# Mutating a minibinder against a Polyangium STAS/SEC14 domain-containing protein

The target is a STAS/SEC14 domain-containing protein from Polyangium, or possibly one domain of it.

Target sequence: MVLVNHPRANEAQTELFVKNLAQVLRSRGGKFALLCDYRGTKELTPKQRKTLADHLAQNIELYRRCAGCAFVADAAFPKGALTAIFWMATPPYPYRVFPDVESAERWALGSLG

Starting binder sequence: MSASEEEKLRLVRRLVELIRRANEERDPEERRRLRREAYRLAREISEKFGYNIIYHRGRRPPEVPIGRLRVSQ

Computed backbone of the complex, before any changes:
């Protein structure tokens, strides 16, 4: 599954994103991997971090089907944002951050076996 | 529907078609090329129209939610 983050998403757009993501995850069965492209994202507000963490916690059973989550991030990405989100809600899946899409994709697909 | 909305839907329909073609492609090199093209278009749509893009690989039929709208083949 591929997720492309809008780098200038506001809080309402983040809420719509997690609503759509929850619907997509509920509509599909079986194991999956995530490729999350956060390149260009310079900031996630505390409310956006909480929205993402709440989504994970509220959908933890759906995420147990996740074999791995690869994030693509550039140097501007607020690396502490993932730490803060995952401190609020522990992911049931392994995750890793990559500087490029191809490395992230290889790792994510490898997680599926 | 505005001209901007028409352009958005046209680009999203093109993205859905690229995903479908990639999912049906048997040649690994051509499948990889189509997937890279789909990914590039997804970033273009996201940056231009301000949406987070979500899509599955290998699912039929492909569906891409845009805001409250769902675009599929």
């Amino acid at each position: 599954m591929v997720l492309v983050n809008h780098p200038r998403a506001n809080e309402a757009q983040t809420e719509l994103f997690v609503k759509n993501l929850a619907q997509v995850l509920r509509s599909r069965g079986g194991k999956f991997a995530l490729l999350c492209d956060y390149r260009g994202t310079k900031e996630l507000t505390p409310k956006q971090r909480k929205t993402l963490a709440d989504h994970l916690a509220q959908n933890i059973e759906l995420y147990r089907r996740c074999a791995g989550c690869a994030f693509v991030a550039d140097a501007a990405f607020p690396k502490g944002a993932l730490t803060a989100i995952f401190w609020m809600a522990t992911p049931p899946y392994p995750y890793r951050v990559f500087p490029d899409v191809e490395s992230a994709e290889r790792w994510a697909l490898g997680s599926l076996g | 529907m505005s001209a901007s909305e028409e352009e958005k839907l046209r680009l999203v329909r093109r993205l859905v078609e690229l995903i479908r073609r990639a999912n049906e492609e048997r040649d690994p090199e051509e499948r990889r090329r189509l997937r890279r093209e789909a990914y590039r278009l997804a970033r273009e749509i996201s940056e231009k129209f301000g949406y987070n893009i979500i899509y599955h690989r290998g699912r039929r039929p492909p569906e891409v939610p845009i805001g409250r709208l769902r675009v599929s083949q």

All structures and outcomes here are computed rather than measured, with each effect judged by how a structure predictor scores the interface.

## E63→M

What happens when methionine replaces a glutamate in the binder's second strand?

Prediction: E63→M ranks worse than the starting design, which remains the parent sequence. Neither binder is placed reliably on the target, so contacts cannot explain the difference.

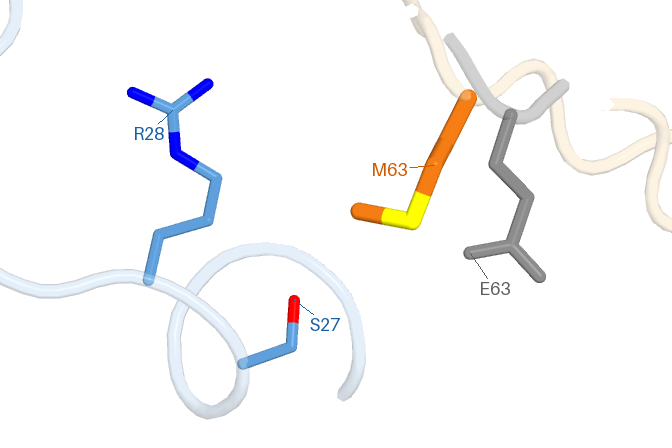
E63→M near target S27 and R28, with the old side chain in gray, the new one in orange and target residues in blue. Throughout, dashed lines are the polar contacts of just the one model drawn; the text follows the consensus of the predictions, so the two can differ.

## I53→E + R57→Y

How does the binder fare with an acid in its first strand and a tyrosine in the following loop?

Prediction: I53→E + R57→Y comes out behind the parent sequence. The mutant has no trustworthy docking position either, and this pair alone cannot show which mutation is responsible.

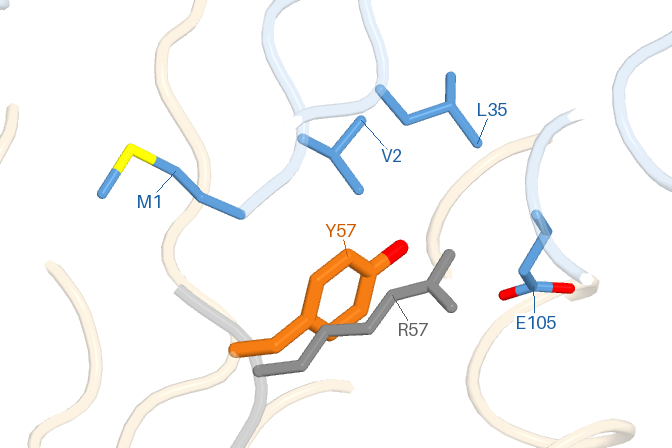
R57→Y in the double mutant, with target M1, V2, L35 and E105.

## R57→Y

What does the loop tyrosine do by itself?

Prediction: R57→Y is predicted to improve binding, and this mutant becomes the parent sequence. The binder now takes a definite position, with Y57 grazing target V2 and R28. Such light contact suggests that removing a positive charge near target R28 may matter as much as adding the ring. The comparison also identifies I53→E as the liability in the previous pair.

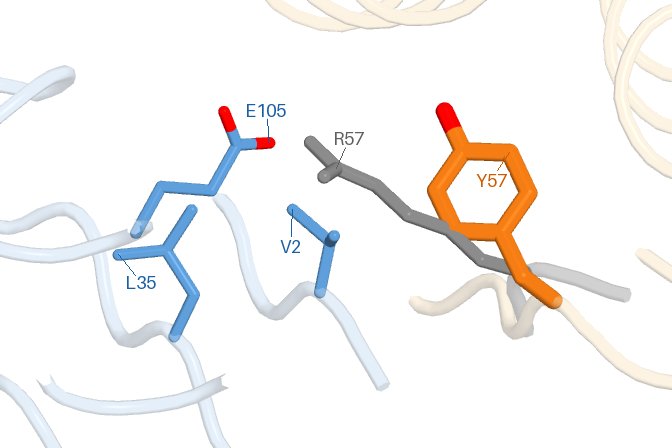
R57→Y with target V2, L35 and E105.

## Y55→N + H56→T

What follows from putting smaller polar residues where the binder's first strand meets the loop?

Prediction: With Y55→N + H56→T, computed binding goes down sharply. In the parent sequence, binder Y55 pairs its backbone with target V2 and rests against that residue, while binder H56 contacts target M1 and hydrogen-bonds to target R28. The mutant cannot be placed reliably. The two rings probably help seat the strand, though their contributions are not separated here.

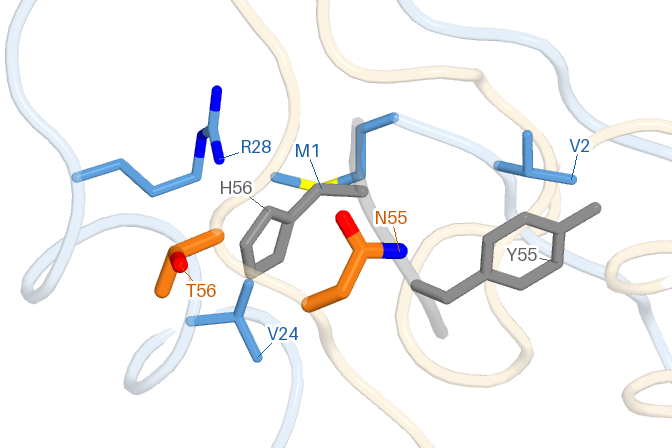
Y55→N + H56→T laid onto the earlier design's pose, with target M1, V2, V24 and R28.

## Y39→N + E47→Q

How does the binder's second helix respond to two amide side chains?

Prediction: Y39→N + E47→Q is far inferior by the score, and its docking position becomes uncertain. Binder Y39 lies against target V2, D37 and V101 and hydrogen-bonds to target D37 and R39, whereas binder E47 only brushes target H6 and R8. Asparagine lacks tyrosine's reach and broad face, making it the likelier cause, but the lost charge could also count.

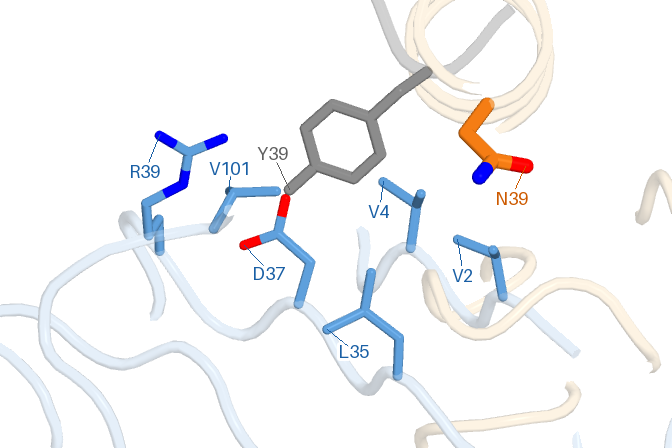
Y39→N laid onto the earlier design's pose, with target V2, V4, L35, D37, R39 and V101.

## G67→L

What is the effect of turning a binder loop glycine into leucine?

Prediction: G67→L is predicted to impair binding. The glycine's backbone hydrogen bond to target N20 gives way to a faint contact. Binder P65 also leaves target N20, and the backbone hydrogen bonds from binder S46 and G50 to target H6 and Q13, respectively, disappear. Glycine may permit a loop shape that leucine disturbs.

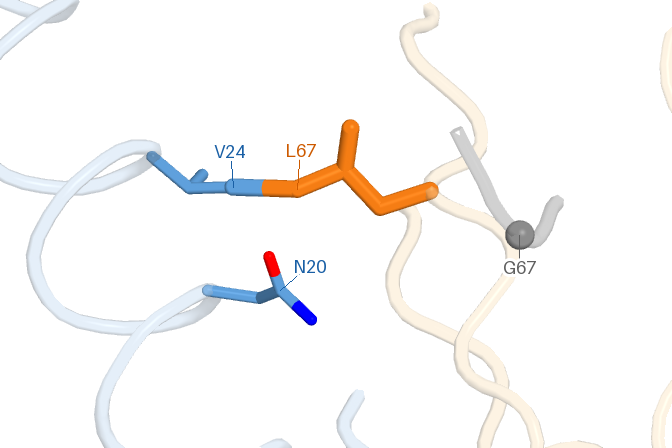
G67→L with target N20 and V24, the old binder laid onto the new pose.

## K8→M

Does it matter whether the binder's first helix carries lysine or methionine here?

Prediction: K8→M ranks far better and joins R57→Y in the parent sequence. Neither residue keeps a steady contact with the target, although binder R70 gains a hydrogen bond to target N20. The contacts do not explain so large a gain. An indirect effect on the binder's own fold is one possibility.

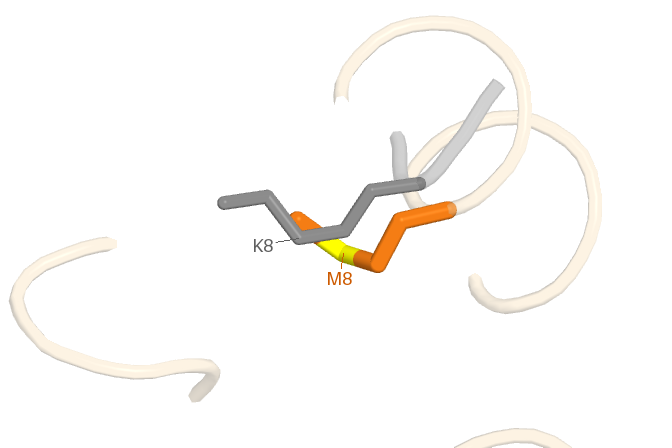
K8→M, with no target residue close enough to be drawn.

## Y55→D

What if aspartate takes the place of the tyrosine in the binder's first strand?

Prediction: Y55→D comes out far behind. The aspartate forms a salt bridge with target R28, but the backbone pairing and packing with target V2 are gone. The binder shifts: its Y39 leaves target V2 and D37 for target L3 and E105, and its R35 pairs with target E105. The new salt bridges seem a poor exchange for the original strand alignment.

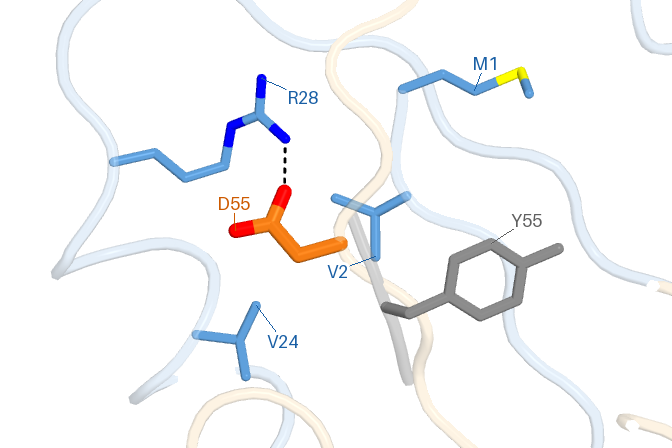
Y55→D with target M1, V2, V24 and R28.

## N52→S

How does a shorter polar residue fare just before the binder's first strand?

Prediction: Computed binding goes down with N52→S. Serine keeps the hydrogen bond to the backbone of target H6 and the contact with target F17, and adds one with target N5. Farther away, binder P65 reaches target V24, while binder R70 loses its bond to target N20. The local contacts offer no clear reason for the decline.

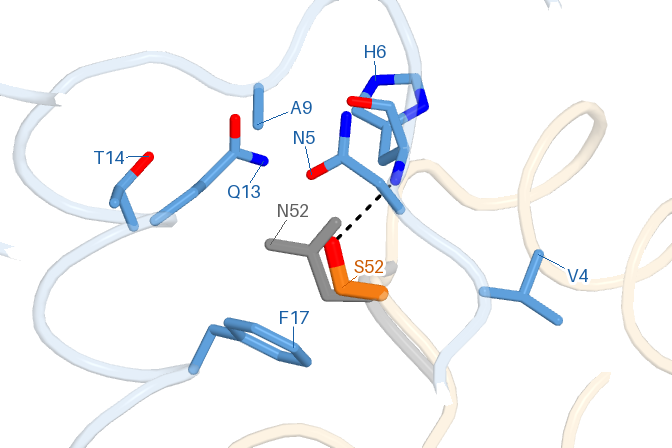
N52→S with target V4, N5, H6, A9, Q13, T14 and F17.

## R43→S + R70→A

What comes of trimming arginines in the binder's second helix and third strand?

Prediction: R43→S + R70→A ranks far worse, with no dependable placement on the target. In the parent sequence, binder R43 forms a salt bridge with target D37 despite the nearby positive charge of target R39, and binder R70 hydrogen-bonds to target N20 and Q23. Losing the salt bridge is a plausible cause, but neither mutation is tested alone.

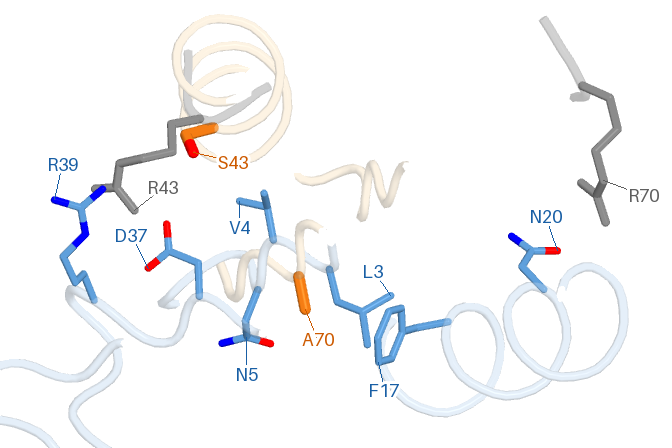
R43→S + R70→A laid onto the earlier design's pose, with target residues including N20, D37 and R39.

## R68→G

What happens when a binder loop arginine loses its whole side chain?

Prediction: R68→G is about level with the parent sequence and is not carried forward. Neither residue engages the target consistently, which fits the neutral result. Binder P65 gains contact with target V24, and binder R70 loses its hydrogen bond to target N20, suggesting that this bond is dispensable.

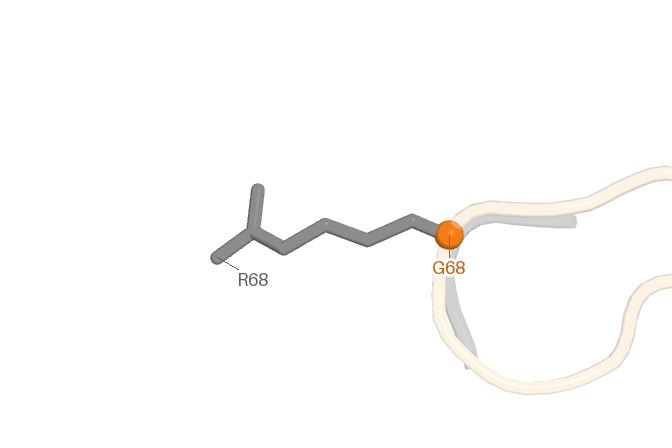
R68→G, with no target residue near enough to be shown.

## H56→M + P65→V

How do methionine after the binder's first strand and valine in its second strand work together?

Prediction: H56→M + P65→V is superior by the score, and both mutations enter the parent sequence. Methionine gives up histidine's hydrogen bond to target R28 but still lies against target M1 and R28, and now reaches target V24. Valine contacts target N20, as proline does.

Elsewhere, binder R43 gains a hydrogen bond to the backbone of target R39, and binder N52 meets target N5. Binder Y39 loses its packing with target V2, and binder R70 its bond to target N20. A flexible nonpolar side chain plausibly suits the patch at target M1 and V24, and valine generally suits strands better than proline, so either mutation could contribute.

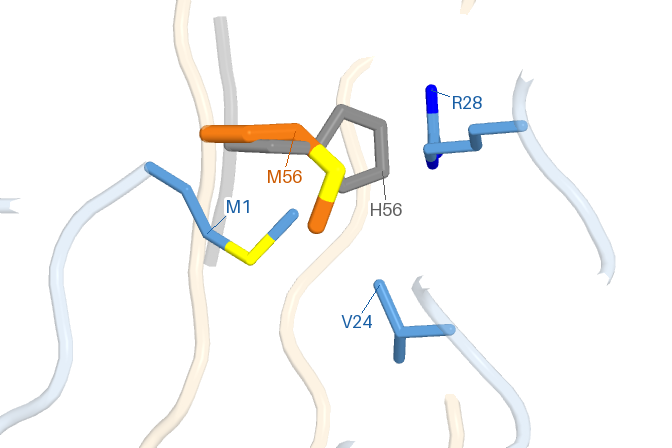
H56→M with target M1, V24 and R28.

## S46→L + R59→D

What results from a leucine in the binder's second helix plus a charge reversal in a loop?

Prediction: S46→L + R59→D is inferior by the score. Binder D59 turns a like-charge encounter with target R28 into a salt bridge. Binder L46 lies against target N5 and P7, but serine's backbone hydrogen bond to target H6 is lost, as is the salt bridge between binder E47 and target R8. Leucine's bulk may displace the helix, though the pair leaves the cause unresolved.

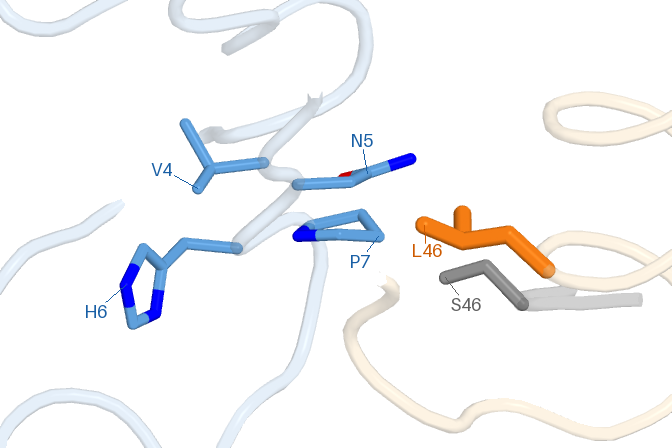
S46→L with target V4, N5, H6 and P7.

## Y51→R

How does arginine compare with tyrosine in the loop leading to the binder's first strand?

Prediction: Y51→R leaves computed binding essentially unchanged, and the parent sequence keeps its tyrosine. Both side chains only skim target V4 and H6, consistent with a tolerant position. Binder R43 gains packing against target D37, while the links from binder S46, E47 and N52 to target H6, R8 and N5, respectively, drop away at little apparent net cost.

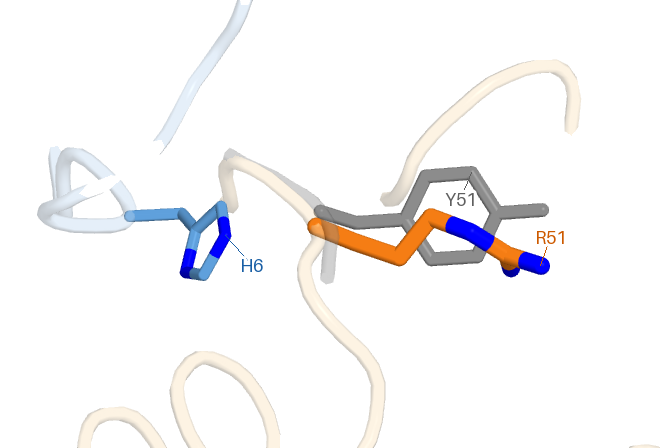
Y51→R beside target H6.

## R35→E + R36→G

What if adjacent arginines in the binder's second helix become glutamate and glycine?

Prediction: R35→E + R36→G comes out behind. Binder R36 loses its salt bridge with target E102, and binder R35 its marginal contact with target E105 and L109. The bridge from binder E47 to target R8 also goes. This acidic part of the target probably prefers positive partners, and glycine may loosen the helix, but the effects cannot be told apart.

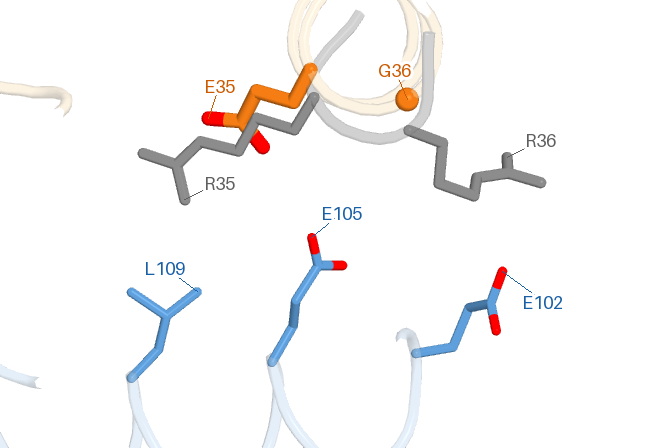
R35→E + R36→G with target E102, E105 and L109.

## I53→R

What does arginine do in place of this isoleucine in the binder's first strand?

Prediction: I53→R is predicted to impair binding severely. Binder I53 shares a backbone hydrogen bond with target V4, whereas the mutant has no reliable position on the target. Arginine has the same backbone groups, so the problem is presumably its side chain, which is long, charged and less inclined to form a strand.

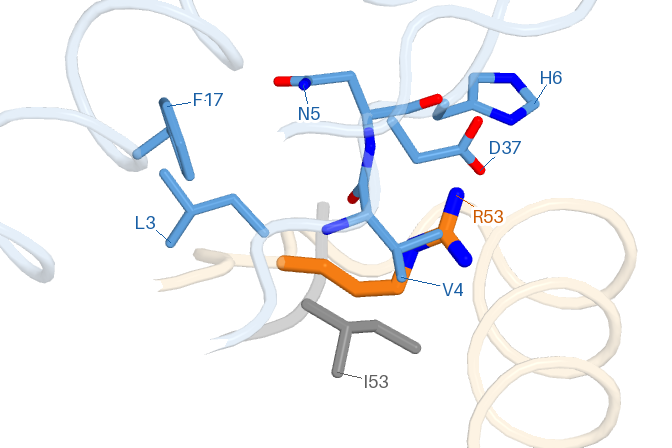
I53→R laid onto the earlier design's pose, with target L3, V4, N5, H6, F17 and D37.

## A42→E

What is the effect of exchanging alanine for glutamate in the binder's second helix?

Prediction: Computed binding goes down steeply with A42→E, and the complex is no longer well defined. Binder A42 sits just within reach of target V4. Glutamate would probably crowd that nonpolar residue and bring negative charge near target D37, so even a light contact may mark a place with little room to spare.

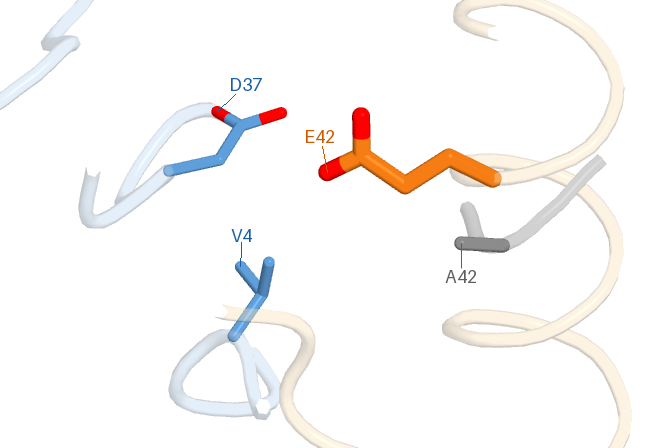
A42→E with target V4 and D37.

## I53→F

How does an aromatic residue compare with isoleucine in the binder's first strand?

Prediction: I53→F ranks far worse. Phenylalanine keeps the backbone bond to target V4 and adds packing there, as does binder Y55, while binder V65 reaches target V24. However, binder I54 loses target V24, and binder E47 loses its salt bridge with target R8. Since glutamate, arginine and phenylalanine all fall short, isoleucine's compact, branched shape seems to matter beyond its nonpolar character.

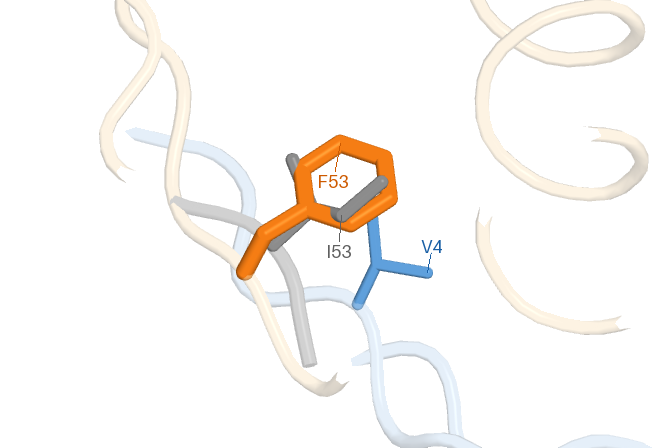
I53→F beside target V4.

## Which design ranks highest overall?

The best design carries K8→M + H56→M + R57→Y + P65→V. It ranks far better than the start, and its interface is predicted with confidence.

Final binder sequence: MSASEEEMLRLVRRLVELIRRANEERDPEERRRLRREAYRLAREISEKFGYNIIYMYGRRPPEVVIGRLRVSQ

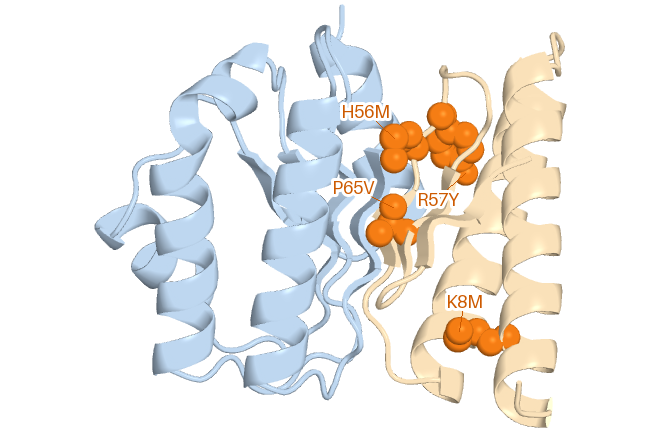
The whole final complex, with the target in pale blue, the binder in pale orange and side chains that differ from the start as orange spheres.

## What does this target want from a binder?

The predictions favor a binder strand paired with the target's first residues, with binder I53 and Y55 bonded through the backbone to target V4 and V2. Between them, binder I54, never mutated here, covers a largely nonpolar patch of target M1, L3, F17, N20, L21 and V24. Around this strand, the favored binder has asparagine at 52, tyrosine at 57, glycine at 67, and methionine at 56 together with valine at 65. Methionine at binder position 8 is favored without any steady target contact.

On the binder's second helix, the predictions favor keeping Y39 and R43 against target D37 and R39, a positive residue at 36 opposite target E102, and a small residue at 42. Binder S46 and E47 meet target H6 and R8, though those links can lapse with little change in rank.

The predictions disfavor charge or aromatic bulk at binder position 53, glutamate at 42, serine at 52, small polar residues at 55 and leucine at 67. Extra packing or a new salt bridge is not expected to help binding when it disturbs the fit of the paired strand.